# Side-chain edits in a minibinder against Yersinia pestis FabZ

The target was the 3-hydroxyacyl-[acyl-carrier-protein] dehydratase FabZ from Yersinia pestis.

Target sequence: MTTDTHTLHIEEILDLLPHRFPFLLVDRVLDFEEGKFLRAVKNVSFNEPFFQGHFPGKPIFPGVLILEAMAQATGILAFKSRGKLEPGELYYFAGIDEARFKRPVVPGDQMIMEVEFVKERRGLTRFTGVAKVDGEIVCTATMMCARSKPAAPAESVVVKPDVVKPDVVKPDVVNPVVKES

Starting binder sequence: SEAAIIIAFLLHYLRIADMLFGALEKHLEKAVADGEGGAKADLKEFRKLRKLFKEEYALVKSTDPGDLPEIEQHFRRAAAYQEQGRQLARRH

Here is the predicted structure of the unmutated complex.
């Protein structure tokens, strides 16, 4: 039996993303088209650990985490479009371009994120992202996400005229993925 | 360990925050070039916040992993500086 649904529920998201509490910021995929776009939701509640101390008397969902949530959505789109990560590969947030924040996101908000593929070259992919609450834009950004690669010396890296490449092949060794100890 | 997981999350957050500081600084530089009112003063304050953020971020990296409460204090200050910078940039 062929399924036509483009909705992904939490169990399917857990199979695609390695992120766990409190790192996983996508609750459901509402729709997607491989190689094109994905729409997802993050329900923001007061019980999230980020609101302790951020800020007393004025809980605000951090703008950094809006961007992280959209980057996780791009990961789902990438993995549905091109397959899961190979063993030893990481998918990571490599750059931000033109971030705008229109209004705060607060407990009680349902944040709808729409990410769209723009361009890909050798594992470096550019996406645009828009986050909305109640139909109104709260954040827009252009994001670059990458798969991990073997470290390469700078002298062996081919620089293309129109390509912005990370100067560091390996990011800081810190990884947000929750591990069993 | 549980502490190692928490520290990994805090460092990931701060890495993205640092990238966002850079993108927002470029946005404010454009606002100054465009002659937007208050942008010059806001950019000056933004750069002060970014310097304070980088100092706290360095302390999160360098503090003994066994002293999680101290690491969390440095993180909270760094996150607050980032949020204050974001609010300044949002004006433009």
């Amino acid at each position: 039996m062929t399924t036509d649904t483009h909705t992904l529920h939490i169990e399917e998201i857990l199979d695609l993303l390695p992120h766990r509490f409190p790192f996983l910021l996508v609750d459901r995929v509402l729709d997607f088209e491989e190689g094109k776009f994905l729409r997802a939701v993050k329900n923001v509640s007061f019980n999230e650990p980020f609101f302790q101390g951020h800020f007393p008397g004025k809980p605000i969902f951090p703008g950094v985490l809006i961007l992280e949530a959209m980057a996780q959505a791009t990961g789902i789109l990438a993995f549905k479009s091109r397959g899961k990560l190979e063993p030893g590969e990481l998918y990571y947030f490599a750059g931000i371009d033109e971030a705008r924040f229109k209004r705060p996101v607060v407990p009680g908000d349902q944040m709808i994120m729409e990410v769209e593929f723009v361009k890909e070259r050798r594992g470096l992919t550019r996406f645009t992202g828009v986050a909305k609450v109640d139909g109104e834009i709260v954040c827009t950004a252009t994001m670059m996400c990458a798969r991990s690669k073997p470290a390469a010396p700078a002298e062996s890296v081919v620089v293309k005229p129109d390509v912005v490449k990370p100067d560091v092949v390996k990011p800081d060794v810190v990884n947000p993925v929750v591990k069993e100890s | 360990s549980e502490a190692a997981i928490i520290i990994a999350f805090l460092l990931h957050y701060l890495r993205i925050a640092d990238m966002l500081f850079g993108a927002l600084e470029k946005h404010l530089e454009k606002a100054v070039a465009d002659g937007e009112g208050g942008a010059k003063a806001d950019l000056k304050e933004f750069r002060k916040l970014r310097k304070l953020f980088k100092e706290e971020y360095a302390l999160v990296k360098s503090t003994d992993p066994g002293d999680l409460p101290e690491i969390e204090q440095h993180f909270r200050r760094a996150a607050a500086y980032q949020e204050q910078g974001r609010q300044l940039a949002r004006r433009h």

All structures and effects described here were predicted by computation rather than measured.

## R15K, A17Q, E83I and R90V

Together, R15K, A17Q, E83I and R90V made the binder far inferior in predicted binding to the starting design, which remained the baseline. In the binder's first helix, R15 had hydrogen-bonded to the backbone of target F93, and A17 had grazed target V64. In its third helix, E83 had rested against target H54 and F55, while R90 lay on target F101 and hydrogen-bonded to the backbone of target K102. The variant could not be placed reliably, and the loss could not be assigned to any one edit.

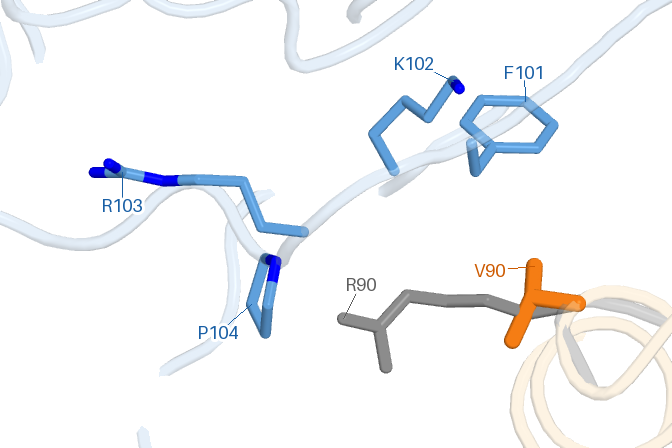
R90V overlaid on the baseline pose, with the old side chain in gray, the new one in orange and target F101, K102, R103 and P104 in blue. In every panel, a dashed line is a polar contact in that particular model; only those that persist from model to model count as bonds in the text.

## I16F

The I16F variant's predicted affinity for the target fell sharply, and the edit was dropped. I16, in the first helix, had fitted against target V64, E68 and F93, where a helix and a strand come together. With phenylalanine, no dependable binding geometry emerged. Both side chains are hydrophobic, so the likely difficulty was the size and shape of the ring.

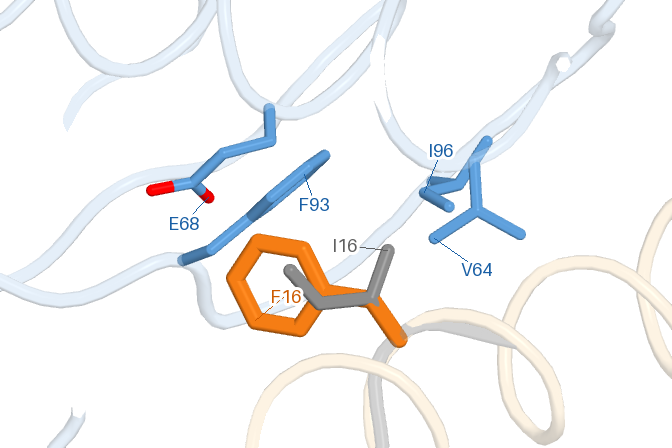
I16F overlaid on the baseline pose, among target V64, E68, F93 and I96.

## L11A, H27F, K61A and R90V

Combining L11A, H27F, K61A and R90V severely compromised modelled affinity, so the baseline stood. Binder position 11 had no lasting contact before or after, and K61A removed only a glancing approach to target D172. F27 still met target R100. V90 stayed against target F101 but lacked arginine's hydrogen bond to the backbone of target K102.

The binder also moved. A17 settled onto target V64, while F9, H12 and Y13 lost their packing against target F50, E68 and P62, respectively. Both helices thus appeared to lose some hold, though no edit was isolated as the cause.

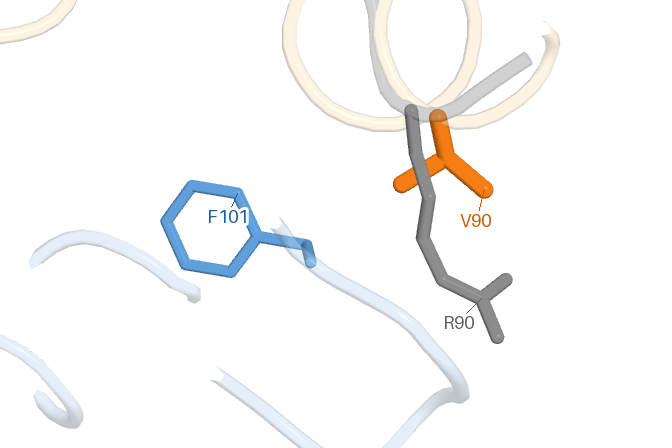
R90V beside target F101, with the baseline binder overlaid on the new pose.

## F9V, Y13F, L24M and H92Q

F9V, Y13F, L24M and H92Q left computed affinity much lower and were not kept. Binder F9 had nestled against target F23 and F50, and Y13 against target P62, V64 and L65. L24 and H92 had only brushed target A99 and R100, respectively. The variant had no convincing placement. Losing the ring at position 9 or the hydroxyl at position 13 could have mattered, but the effects were not separable.

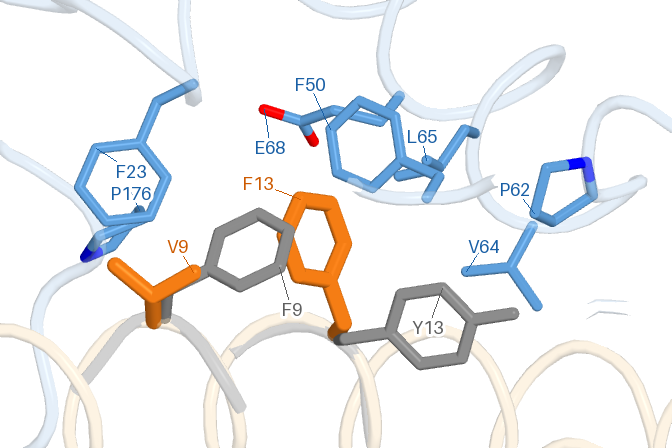
Y13F and F9V overlaid on the baseline pose, near target F23, F50, P62, V64 and L65.

## A8G, F9Y, Q82F and E83L

With A8G, F9Y, Q82F and E83L, the design was predicted to bind far less well than the baseline, which was retained. Binder A8 had skimmed target N175, F9 had met target F23 and F50, Q82 had lain on target V64, and E83 on target H54 and F55. No trustworthy complex was obtained for the variant. Glycine can destabilize a helix, and the larger side chains at positions 9 and 82 might have crowded the interface, but neither explanation was tested alone.

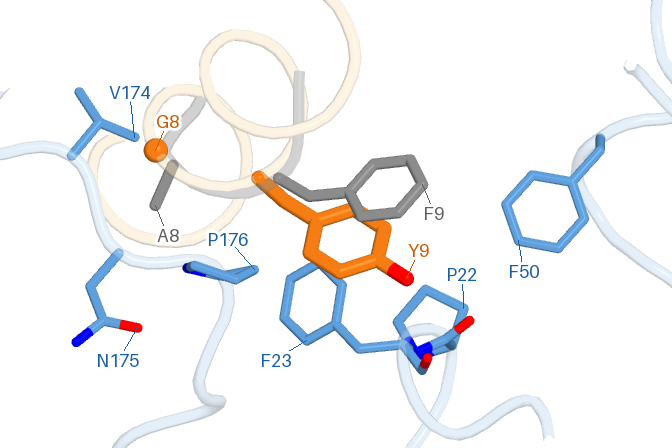
F9Y and A8G overlaid on the baseline pose, near target F23, F50 and N175.

## H27L

The H27L variant's predicted affinity was roughly maintained, and the baseline kept histidine. Either side chain at this first-helix position leaned on target R100. The contact therefore seemed not to depend on the polar imidazole ring, as would be expected if it used the hydrocarbon portion of the arginine.

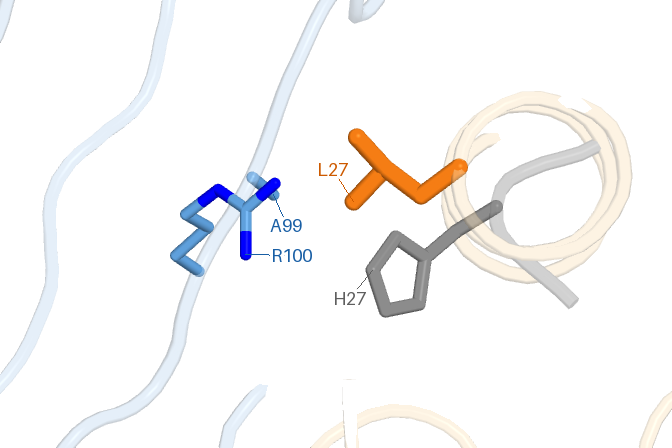
H27L beside target A99 and R100.

## R90E

The R90E edit boosted predicted affinity, and this design became the baseline. Near the end of the third helix, arginine had lain on target F101 and hydrogen-bonded to the backbone of target K102. Glutamate kept the F101 contact, hydrogen-bonded to that residue's backbone instead, and lay along target R100, forming a salt bridge with it. The binder shifted, and its R86 lost contact with target G63. The gain plausibly came from replacing a like charge near target R100 with a complementary one.

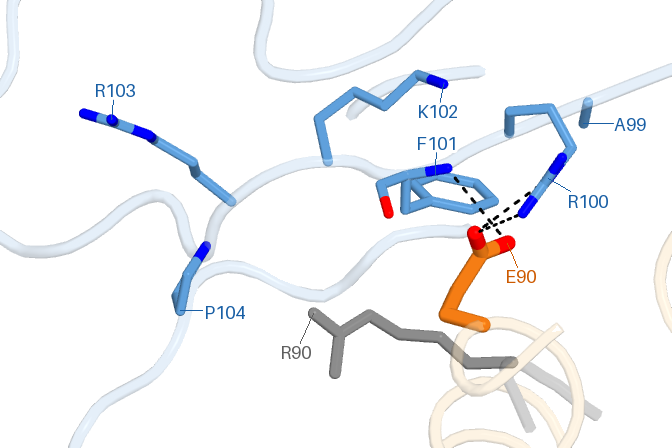
R90E with target A99 through P104, including R100 and F101.

## I16Y

I16Y left expected affinity far below that of the new baseline and was discarded. Isoleucine's fit against target V64, E68 and F93 gave way to a complex that could not be modelled with confidence. Tyrosine offered a hydroxyl that might have paired with target E68, yet it fared as poorly as phenylalanine. Together, the two designs suggested a space too tight for an aromatic ring.

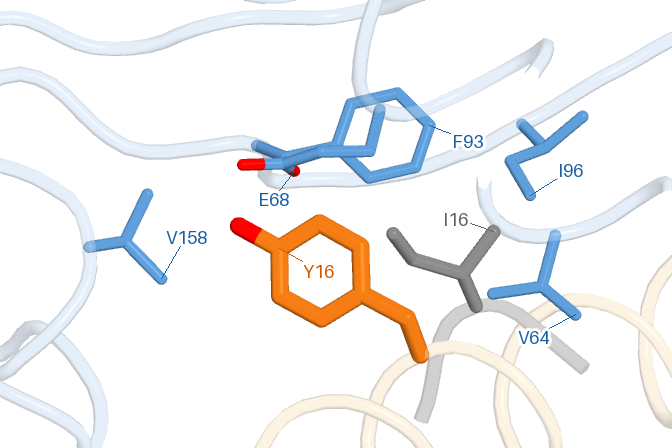
I16Y among target V64, E68, F93 and I96.

## I5W, A8L, L24M and R86I

In modelled binding, I5W, A8L, L24M and R86I made the binder superior to the baseline, and all four were carried forward with R90E. Neither I5 nor A8 had held a steady contact in the R90E design. Now W5 lay against target P22 and F23, and L8 reached target V164. M24 gave up leucine's faint contact with target A99, while I86 met target F101 as arginine had.

The binder repositioned, bringing M19 against target A94 and Q82 against target V64. Broader hydrophobic contact may have helped, as may an uncharged partner for target F101, but the gain could be credited only to the set.

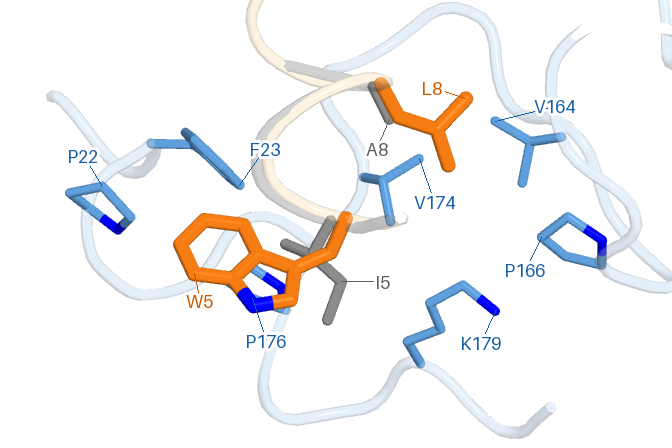
I5W and A8L near target P22, F23 and V164, with the previous binder overlaid on the new pose.

## W5I

Computed affinity held about steady in the W5I variant, and tryptophan stayed in the baseline. The restored isoleucine touched target F23 in a shifted pose, but lacked tryptophan's contact with target P22. The large indole ring was apparently unnecessary for the preceding gain, at least while the other three edits were present.

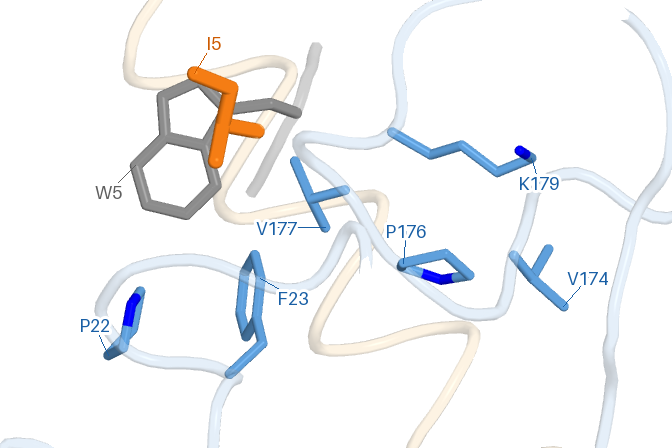
W5I beside target P22 and F23.

## L8A

The L8A edit spared predicted affinity, leaving the baseline unchanged. The binder moved, and alanine found no replacement for leucine's contact with V164 in the target's C-terminal tail. That contact also seemed dispensable. The two reversions pointed toward R86I or L24M as the source of the earlier gain, although W5 and L8 might each have covered for the other's absence.

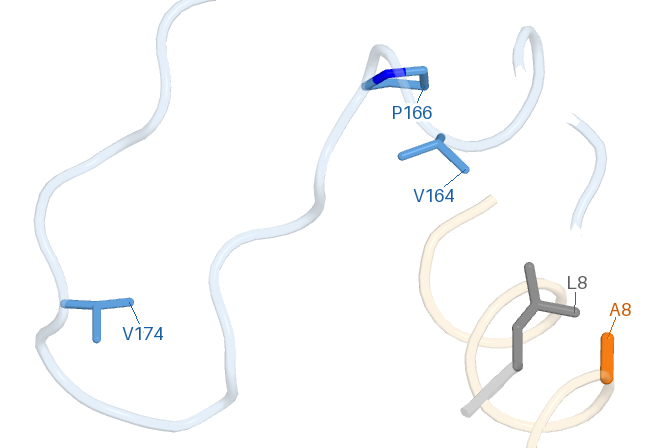
L8A near target V164, P166 and V174.

## A4Y

A4Y seemed to leave modelled affinity where it was and was not adopted. Near the binder's N terminus, alanine had only just reached target V164, whereas tyrosine rested on target V168 in an altered pose. Added contact with this repetitive tail brought no evident benefit, perhaps because the segment is too mobile to offer a firm surface.

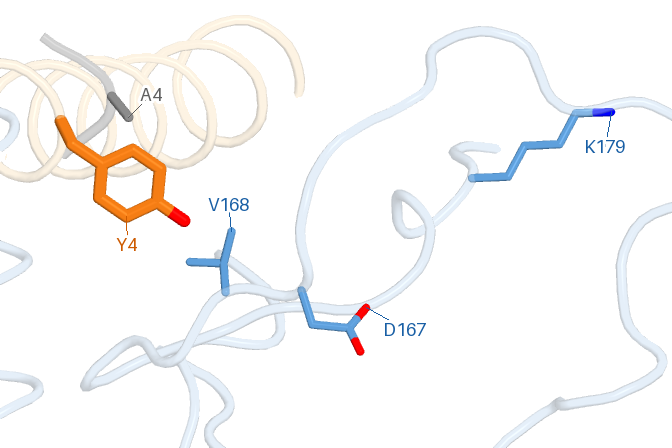
A4Y near target D167, V168 and K179.

## L8F, F9L, R15E and L20A

L8F, F9L, R15E and L20A gave a binder predicted to be far inferior to the baseline, and none was retained. Binder L8 had touched target V164, and F9 target F23 and F50. R15 had hydrogen-bonded to the backbone of target F93, and L20 had sat among target L67, I96 and F101.

The variant's position on the target was unresolved. Glutamate cannot donate a hydrogen bond as arginine does, and alanine would leave much of leucine's hydrophobic site empty. Either could have contributed, as could the lost ring at position 9.

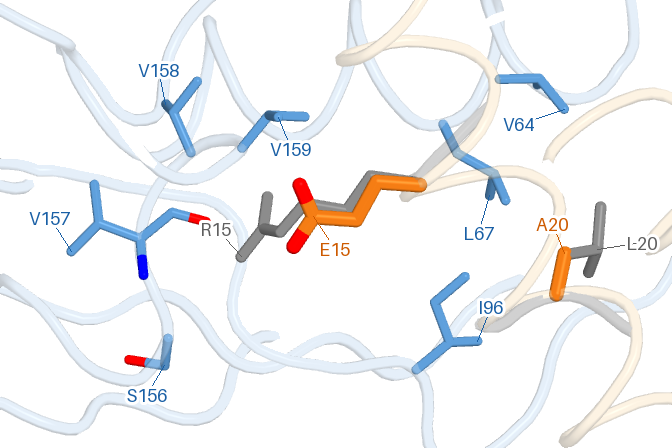
L20A and R15E overlaid on the baseline pose, near target V64, L67, I96 and S156 through V159.

## E90D

The E90D variant's predicted affinity decreased, so glutamate was kept. Aspartate preserved both the packing against target F101 and the hydrogen bond to its backbone, but lost the packing and salt bridge with target R100. As the binder shifted, F9 gained target L65 and M19 lost target G95. With the charge unchanged and the side chain one methylene shorter, the result suggested that reach toward R100 mattered at this position.

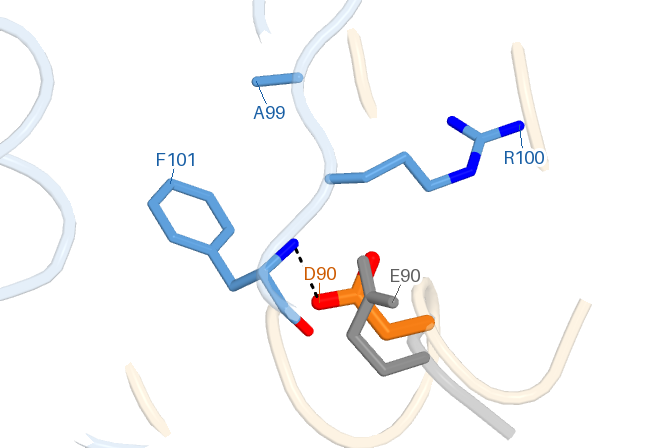
E90D beside target A99, R100 and F101.

## E83Y

The E83Y edit had little effect on expected affinity and was not carried forward. In the third helix, glutamate had lain against target H54 and F55 and hydrogen-bonded to the backbone of target G63. In an adjusted pose, tyrosine kept target F55 and added target I60, giving up the other interactions. The new hydrophobic contact may have offset those losses.

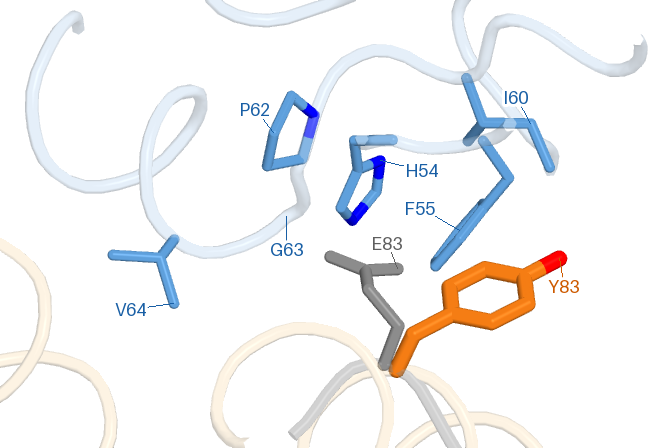
E83Y among target H54, F55, I60 and G63.

## I7W

I7W left computed affinity essentially where it was, and the baseline again stood. Isoleucine at this first-helix position had made no persistent contact, while tryptophan reached target P171 as the binder moved. As at binder positions 4 and 8, touching the target's tail appeared to count for little.

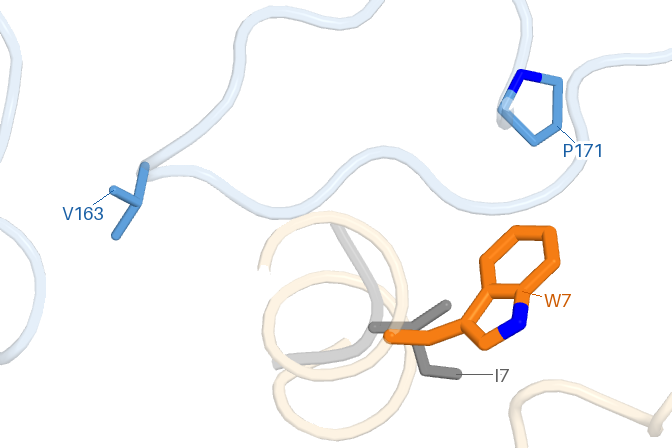
I7W near target V163 and P171.

## L8V, F9L, L20K and E83Q

L8V, F9L, L20K and E83Q made predicted binding much poorer than the baseline's and were set aside. Binder L8 had met target V164, F9 target F23 and F50, and E83 target H54, F55 and G63. No credible arrangement was found for the variant. L20K would put a charge among the hydrophobic target residues L67, I96 and F101, which is usually costly. However, F9L had also appeared in another sharply weaker prediction, so lysine could not be singled out.

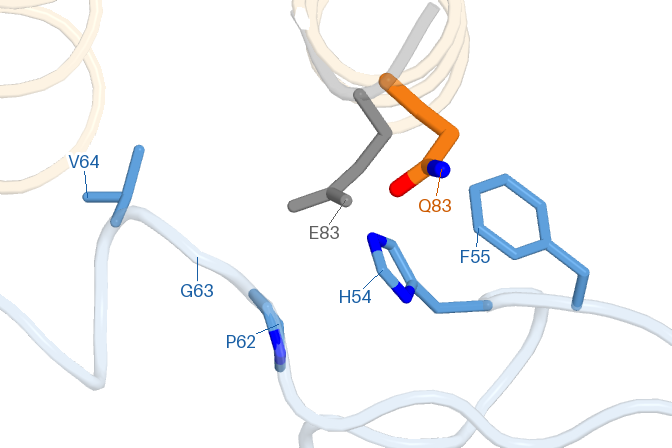
E83Q overlaid on the baseline pose, near target H54, F55 and G63.

## The final design and what the target favored

The best design carried I5W, A8L, L24M, R86I and R90E. It was predicted to bind far better than the starting design, through a confidently modelled interface.

Final binder sequence: SEAAWIILFLLHYLRIADMLFGAMEKHLEKAVADGEGGAKADLKEFRKLRKLFKEEYALVKSTDPGDLPEIEQHFRRAAAYQEQGIQLAERH

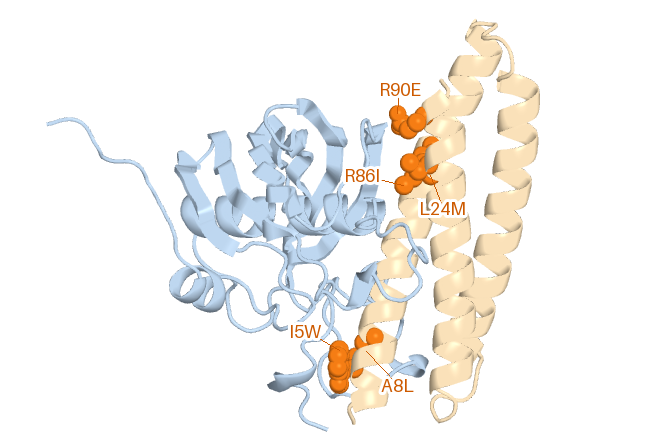
The whole final complex, with the target in pale blue, the binder in pale orange and the side chains that differ from the start as orange spheres.

The predictions favored a largely hydrophobic face on the binder's first helix. F9 met target F23 and F50, Y13 met target P62, V64 and L65, and I16 met target V64, E68 and F93. M19 lay along target F93 through I96, and L20 sat among target L67, I96 and F101. Alongside them, H12 hydrogen-bonded to target E68 and R15 to the backbone of target F93. Of these binder positions, only 16 was edited alone, and it favored isoleucine over aromatic rings. Designs that altered F9, Y13, R15 or L20 all fared badly, though always with other edits present.

On the third helix, the clearest predicted preference was for glutamate at position 90, an acid long enough to pair with target R100, over arginine or aspartate. Isoleucine at position 86 was compatible with target F101, and position 83 accepted glutamate or tyrosine against target F55. Larger side chains near the binder's N terminus, including those reaching the target's tail, offered little individually. Overall, the predictions favored keeping the salt bridge at position 90, avoiding aromatic bulk at position 16 and, more tentatively, avoiding a cavity or charge at position 20.